User: The target is a secreted protein from Nocardia, possibly just one domain of it. What site does my 73-residue minibinder face?

Target sequence: MAFGVATTVASAPMAVAAIDPVVTNCATYPYEKVVRPDRLLLACGDAGLWVKDITWTSWGPDTAEGEGTQLRKTCRPDCATGGVASGPTHITLRKVVQPENRYTEAAITDLNGKAETWPL

Starting binder: MKELVKELIERLKKIETKEGIRELIREFKERAKDDHFAMNLLHQLERYVNDPEMSVEEVKSEGNSMLLNGLQQ

Backbone model:
Amino acid sequence: MAFGVATTVASAPMAVAAIDPVVTNCATYPYEKVVRPDRLLLACGDAGLWVKDITWTSWGPDTAEGEGTQLRKTCRPDCATGGVASGPTHITLRKVVQPENRYTEAAITDLNGKAETWPL
Amino acid sequence: MKELVKELIERLKKIETKEGIRELIREFKERAKDDHFAMNLLHQLERYVNDPEMSVEEVKSEGNSMLLNGLQQ
Repeated sequence: MAFGVATTVASAPMAVAAIDPVVTNCATYPYEKVVRPDRLLLACGDAGLWVKDITWTSWGPDTAEGEGTQLRKTCRPDCATGGVASGPTHITLRKVVQPENRYTEAAITDLNGKAETWPL
Repeated sequence: MKELVKELIERLKKIETKEGIRELIREFKERAKDDHFAMNLLHQLERYVNDPEMSVEEVKSEGNSMLLNGLQQ
């Protein structure tokens, strides 16, 4: 029994290369456009919500997925004397816009397990 | 861009109800739709106004502080 059928498939290389989208981090001025940052500021006005120590499991043309540590300003007993609460979170970036090729929305799970989104 | 946030600060001072603040946020989201920084600030103000544990006075105080801090960036 002869085994060995060589089928040559002449396929053209894909003409379109996937270019990694960027995300803008409002923690710096001018705002940097970065790929796979290890930290991202979500509450730009008062730095009240960070996701830090991010490990990205995917960084695709439509979405990115990662795990990190959320750090939140608390308002207990009030916002002037509150502290920072932290814990793990899953972060998703999504809603890529062209021509910038930029994610425009972040989604995380808060410290109570509730989903929340932030514009980027 | 910064002019829009300055106007928001001044308008927020004059509103006395959470419903009024929600209307203000809705108006400014339409005006700022392509300004991602302004939209981020409006999103945070919206989270304050929708927090049932925050009074309108607390929303105005925290909102004003957050918006002023945002102007300094």

Expert: The site includes the target's C-terminal stretch, E116 to L120, a loop from L42 to D46, and another around R76 and C79. Binder helices 3 and 4 lie against them. All structures and outcomes here are computed, with no experimental check. Each design is compared with the baseline, the best binder so far.

User: What happens with H36->N, N69->K and Q73->R? Binder H36 rests on target L120, N69 grazes target G45 and D46, and Q73 makes only faint contacts.

Expert: This design comes out ahead in the prediction and becomes the baseline. N36 stays on target L120, K69 packs against target D46, and R73 hydrogen-bonds to the target backbone at C26, A27 and C44. Arginine's reach and multiple donors may explain the gain, though no swap is isolated.

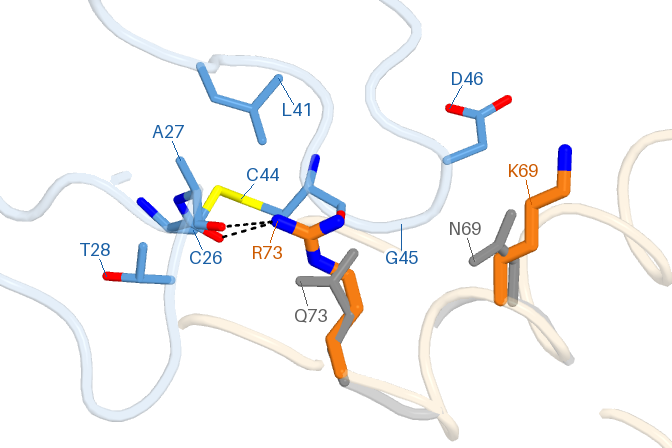
Q73->R and N69->K near target C26, A27, C44 and D46, with old side chains gray, new ones orange and target residues blue. Dashes in these pictures mark polar contacts in a single prediction; the discussion ignores those that don't recur across predictions.

User: How about E53->K, M66->L and R73->Q? E53 brushes target R76, M66 lies against target G45 and D46, and R73 makes those backbone bonds.

Expert: The set is predicted to be very damaging, and the binder has no reliable placement. Losing arginine's bonds and putting a positive charge near target R76 are both plausible causes.

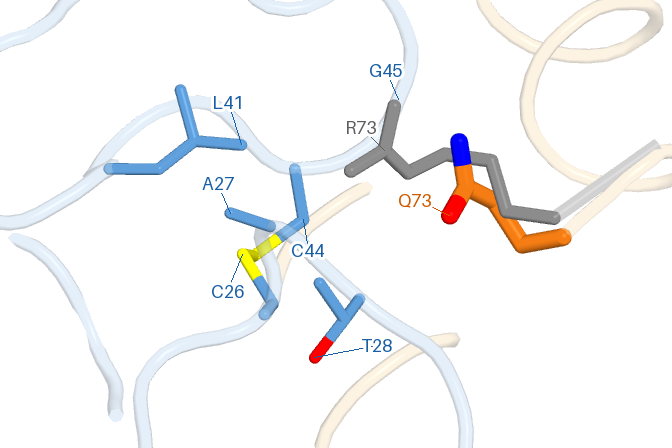
R73->Q, overlaid on the earlier pose, near target C26, A27 and C44.

User: And T17->S, N40->D and M66->L? T17 has no lasting contact, N40 bonds to the target backbone at L42, C44 and P119, and M66 covers target G45 and D46.

Expert: It comes out far behind, with no dependable pose. Aspartate matches asparagine's size but lacks its side-chain hydrogen-bond donor, so it probably suits backbone carbonyls poorly. M66->L may also contribute.

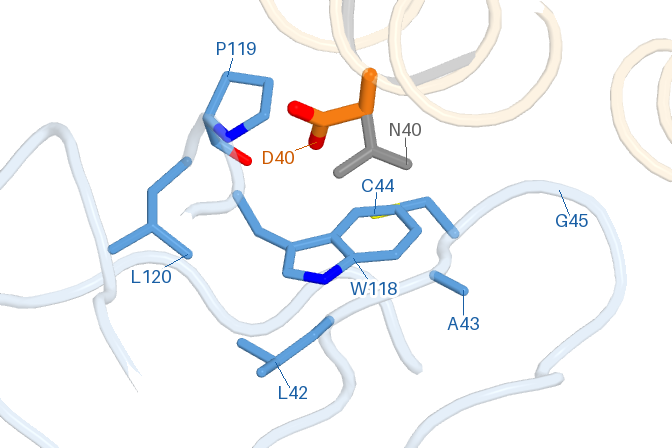
N40->D, overlaid on the earlier pose, among target L42, C44 and P119.

User: What about H43->N, D51->F and E62->A? H43 bonds to target T117's backbone and packs against target W118 and P119. D51 has no steady partner, and E62 touches target C79.

Expert: The prediction puts this far behind and leaves the placement uncertain. Shrinking two contacting side chains may remove useful packing, while phenylalanine may leave a greasy ring exposed.

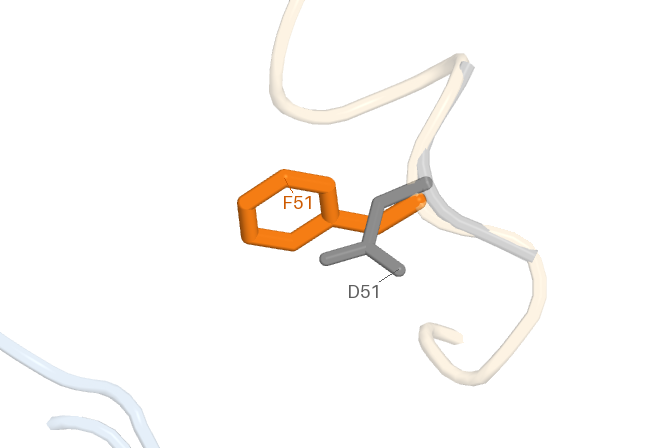
D51->F, overlaid on the earlier pose, with no target residue close enough to draw.

User: What do R47->Q and E62->N do? R47 lies on target W118 and forms a salt bridge with target E116, close to target R72. E62 sits against target C79.

Expert: They are predicted to be advantageous, and both join the baseline. Q47 hydrogen-bonds to target E116 and keeps the tryptophan contact, while N62 adds a bond to target C79's backbone. Binder N36 gains a backbone bond to target L120, and R73 loses its bond to target A27. The neutral amides plausibly relieve repulsion from target R72 and supply a donor that glutamate lacks.

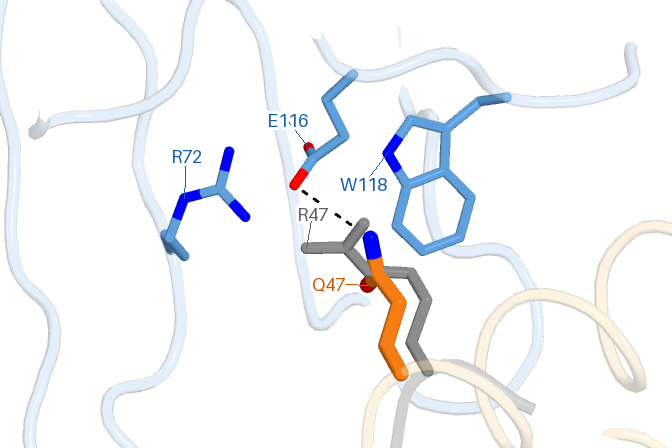
R47->Q beside target R72, E116 and W118.

User: Consider N40->T, L41->Y and Y48->I. N40 bridges target L42, C44 and P119, L41 skims target C44 and G45, and Y48 rests on target C79.

Expert: This falls far behind in the prediction, and the binder shifts. T40 bonds to the target backbone at C44 and G45, Y41 also bonds to target G45, and I48 meets target C75. Binder N36 leaves target L120, and F37 leaves target Y31. The new bonds apparently cannot replace the original arrangement.

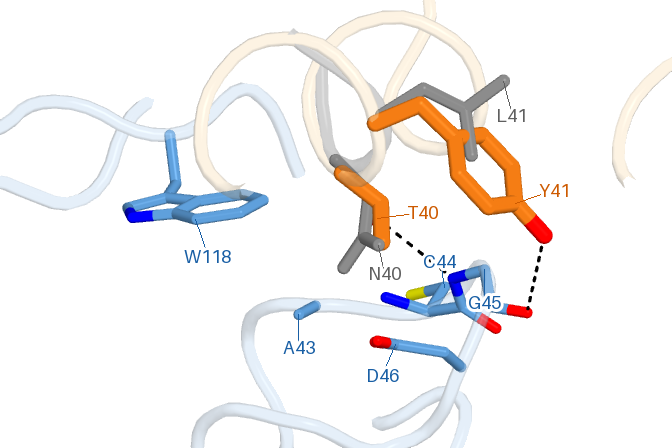
N40->T and L41->Y near target C44 and G45, with the old binder overlaid on the new pose.

User: How do M39->L, K69->E and R73->K fare? M39 touches target P119, K69 lies on target D46 near target K73, and binder R73 bonds to target C26 and C44.

Expert: They are predicted to be tolerated, finishing about level, so the baseline stays. L39 and E69 keep the same packing partners, while the binder's new lysine makes only glancing contact. Either arginine's bonds are dispensable, or removing repulsion at binder position 69 offsets their loss.

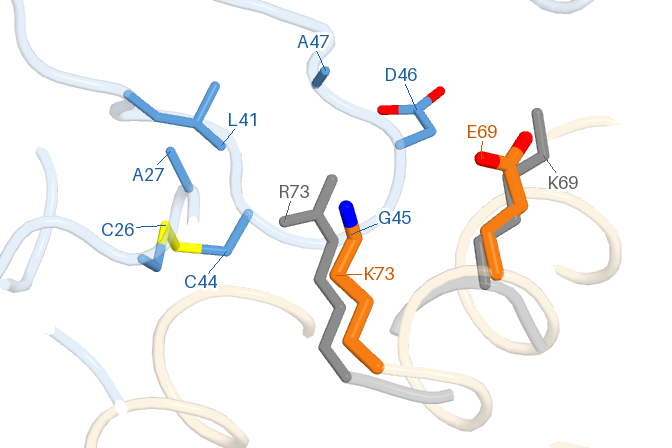
R73->K and K69->E near target C26, C44 and D46.

User: And Q47->E, Y48->R and K69->I? Q47 bonds to target E116, Y48 contacts target C79, and K69 contacts target D46.

Expert: The combination is predicted to be severely damaging, with no trustworthy pose. Glutamate facing target E116 would trade a hydrogen bond for repulsion, although the other swaps could share the blame.

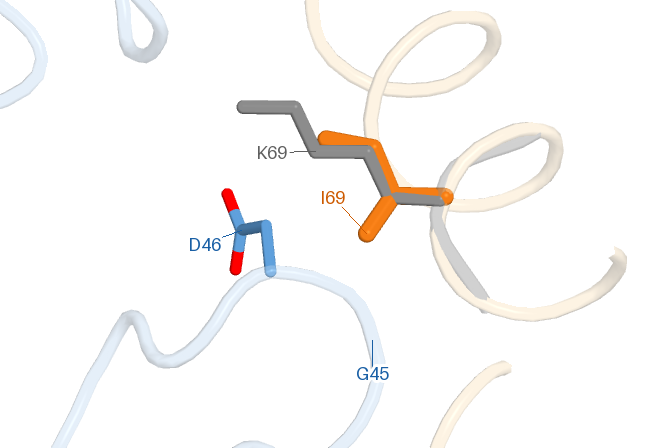
K69->I, overlaid on the earlier pose, beside target G45 and D46.

User: What about H43->N, Q47->N and G70->S? H43 bonds to target T117, Q47 to target E116, and G70 to target G45, backbone to backbone.

Expert: This comes out behind in the prediction. N43 preserves histidine's contacts, but N47 hardly reaches target E116 or W118, and S70 loses steady contact. Despite new bonds elsewhere, the shorter amide at 47 and the missing backbone bond are likely costs.

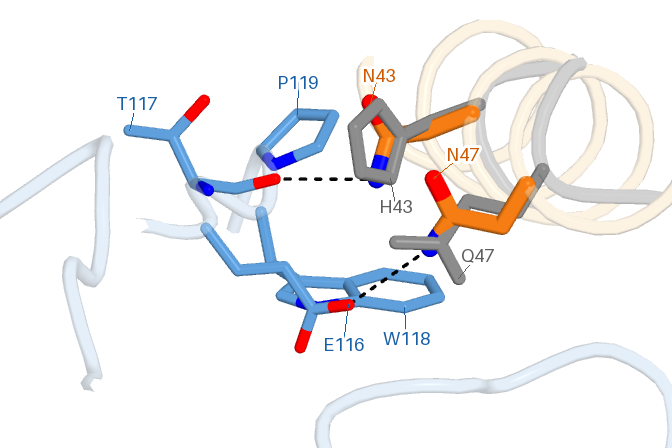
H43->N and Q47->N along target E116, T117, W118 and P119.

User: Suppose the swaps are N62->E and K69->S. N62 bonds to target C79's backbone, and K69 rests on target D46.

Expert: The prediction places that design far behind. Both new residues keep their packing partners, but the bond to target C79 disappears, as does binder Y48's contact there. Glutamate's inability to donate that bond is a likely reason.

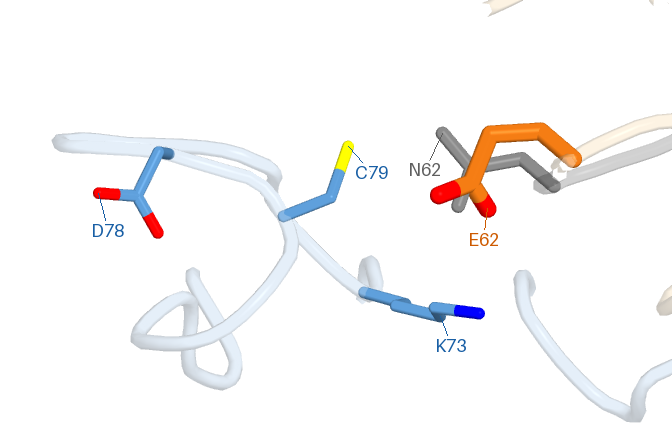
N62->E near target K73, D78 and C79.

User: What follows from F37->M, N40->H and Q47->N? F37 packs against target Y31 and C44, N40 bridges the target backbone, and Q47 meets target E116 and W118.

Expert: They are predicted to be very damaging. M37 retains its partners, but H40 bonds only to target P119, N47 loses target E116, and binder N36 leaves target L120. A rigid ring probably cannot reproduce asparagine's bridge, and N47 again looks too short.

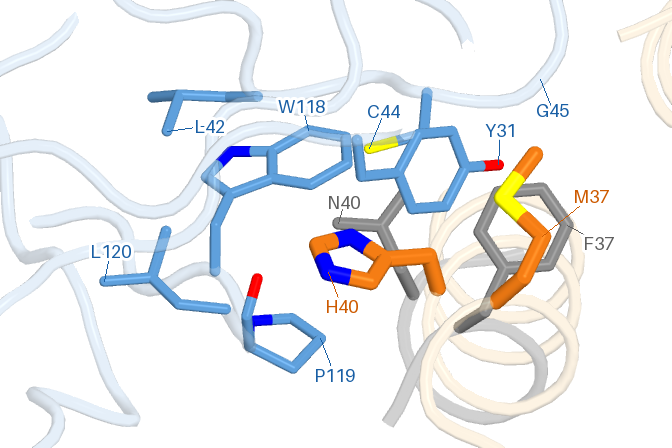
N40->H and F37->M among target Y31, C44, P119 and L120.

User: And Q47->Y with N62->M? The present amides bond to target E116 and C79, respectively.

Expert: That pair comes out far behind in the prediction. Y47 bonds to target R72 instead, giving up target E116 and W118. M62 touches target C79 without a hydrogen bond, and binder M54 replaces Y48 there. Extra bulk seems a poor substitute for well-placed amides.

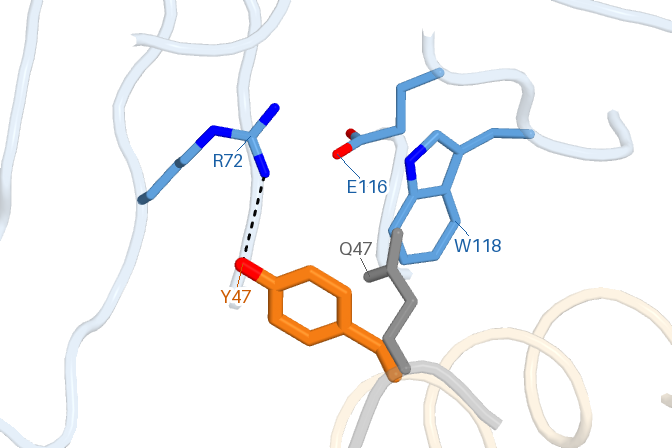
Q47->Y beside target R72, E116 and W118.

User: How about F37->L, H43->W and E53->R? F37 lies on target Y31 and C44, H43 bonds to target T117, and E53 currently forms a salt bridge with target R76.

Expert: This is predicted to be highly damaging. L37 only brushes its partners, W43 packs without the hydrogen bond, and R53 brings a like charge near target R76. Each swap removes something plausibly useful, so no single cause stands out.

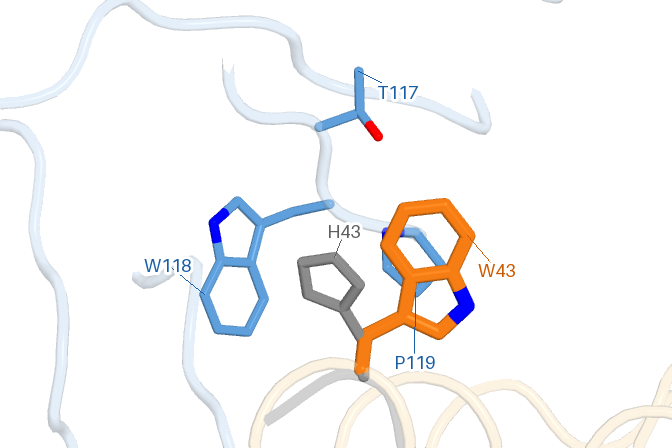
H43->W against target T117, W118 and P119.

User: What about M39->Q, K69->S and G70->A? M39 touches target P119, K69 touches target D46, and G70 shares a backbone bond with target G45.

Expert: The design comes out ahead in the prediction, and all three enter the baseline. Those contacts persist, while binder N36 loses its bond to target L120, so the contacts do not clearly explain the gain. Serine may ease repulsion from target K73, and alanine may steady helix 4. The result also points to N62->E as the likelier problem in its earlier pairing with K69->S.

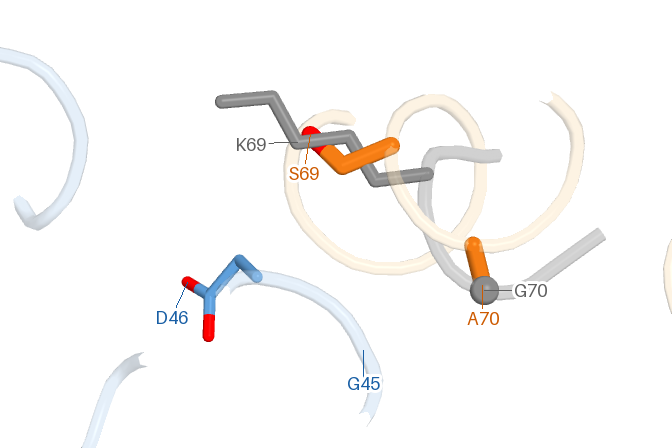
K69->S and G70->A beside target G45 and D46.

User: What do E58->V and N62->L do? E58 grazes target P77, and N62 bonds to target C79.

Expert: They land far behind in the prediction, without a settled pose. Leucine is close to asparagine in size but has no side-chain donor, which again suggests that the bond matters, though valine's effect cannot be separated.

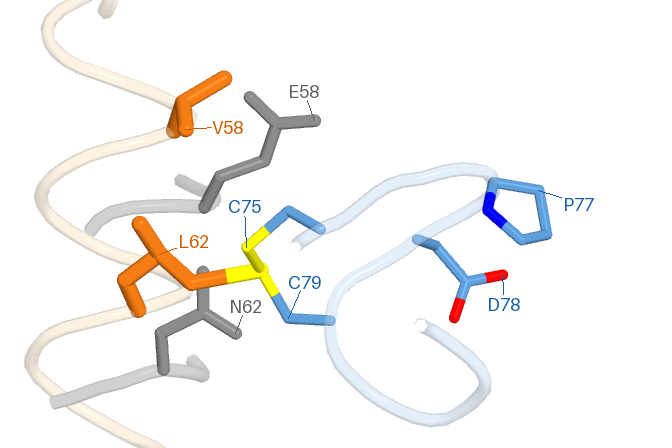
N62->L and E58->V near target P77, D78 and C79.

User: And N40->H with Q44->V? N40 makes its backbone bridge, Q44 bonds to target D46, and both touch target W118.

Expert: These are predicted to be severely damaging, and the placement is too uncertain to read contacts. Histidine probably disrupts the bridge again, and valine's side chain cannot hydrogen-bond to aspartate.

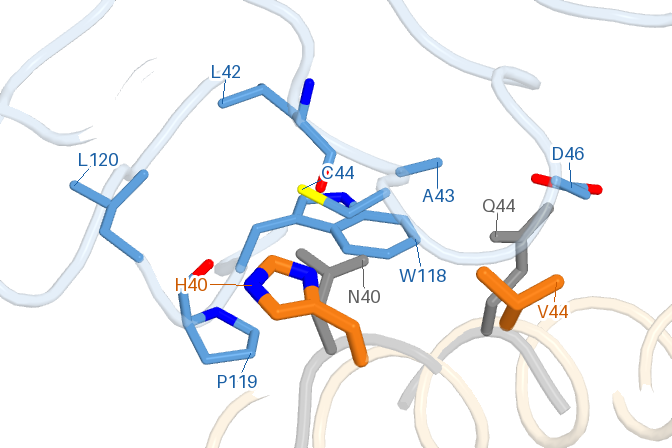
N40->H and Q44->V among target C44, D46, W118 and P119.

User: How do D51->S, E53->N and N62->F fare? In this baseline D51 forms the salt bridge with target R76, E53 only brushes it, and N62 bonds to target C79.

Expert: They come out far behind, with no reliable predicted pose. Removing both acids near target R76 along with the donor at binder position 62 probably leaves this target loop poorly held.

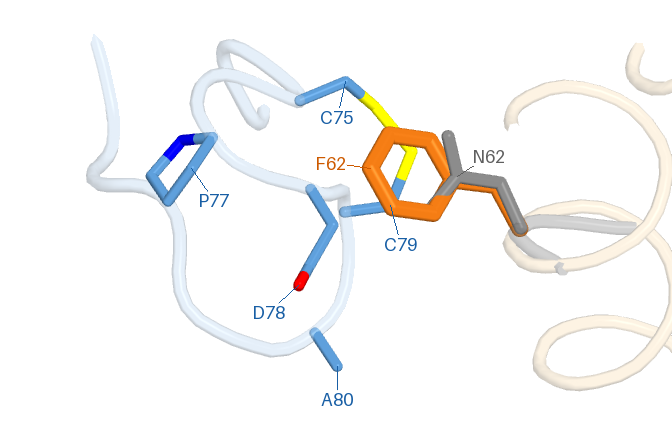
N62->F, overlaid on the earlier pose, near target C75, P77 and C79.

User: What about N40->E and S69->T? N40 bonds to target L42, C44 and P119, and S69 rests on target D46.

Expert: The pair is predicted to be very damaging. T69 keeps its contact, but E40 trades the backbone bridge for a bond to target Y31. Binder N36 and Q39 also lose target L120 and P119. A longer, charged side chain without a donor seems ill suited here.

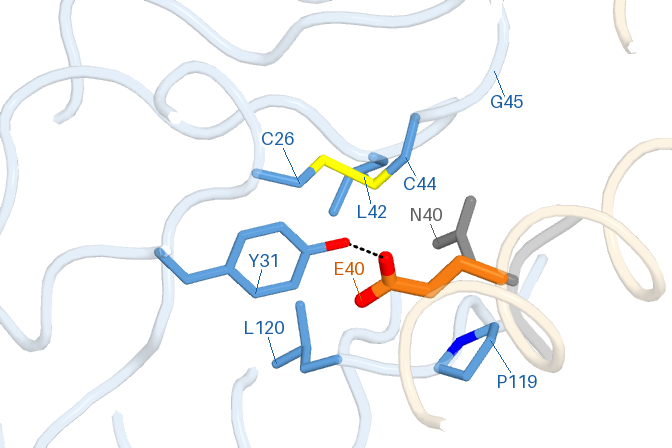
N40->E among target Y31, L42, C44 and P119.

User: Which design is best overall?

Expert: The one carrying H36->N, M39->Q, R47->Q, E62->N, N69->S, G70->A and Q73->R. It comes out far ahead of the start, with a confidently predicted interface.

Final sequence: MKELVKELIERLKKIETKEGIRELIREFKERAKDDNFAQNLLHQLEQYVNDPEMSVEEVKSNGNSMLLSALQR

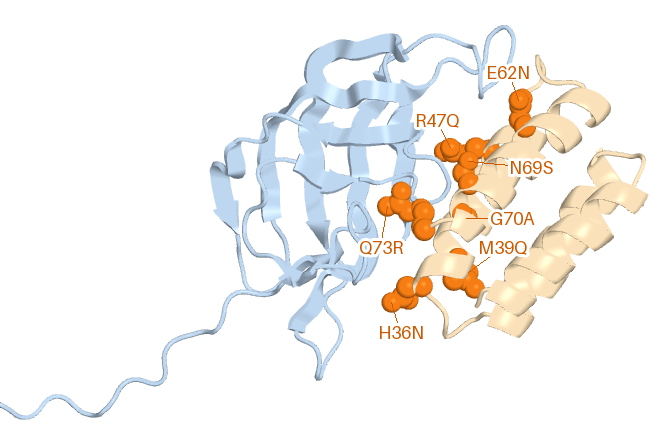
The whole final complex, with the target pale blue, the binder pale orange and side chains that differ from the start as orange spheres.

User: So what does this target want from a binder?

Expert: The predictions favor neutral hydrogen-bond donors sized to reach the target's exposed backbone. Binder N40 bridges target L42, C44 and P119, and binder N62 holds target C79. Every design replacing either asparagine falls far behind, although always alongside other swaps.

Around target W118, they favor binder H43, Q44 and Q47, which combine polar groups with enough surface to pack. Q47 keeps that packing in the final design, though not its bond to target E116. Binder aromatics F37 and Y48 cover target Y31 and C79, and an acidic binder loop at 51 and 53 complements target R76. Binder M66, S69 and A70 fit against target G45 and D46, with R73 reaching the backbone nearby. Binder positions 39, 69 and 73 appear to allow some variety.

The predictions argue against acids or bulkier groups at binder positions 40 and 62, a shortened, acidic or aromatic side chain at 47, and positive charge facing target R76.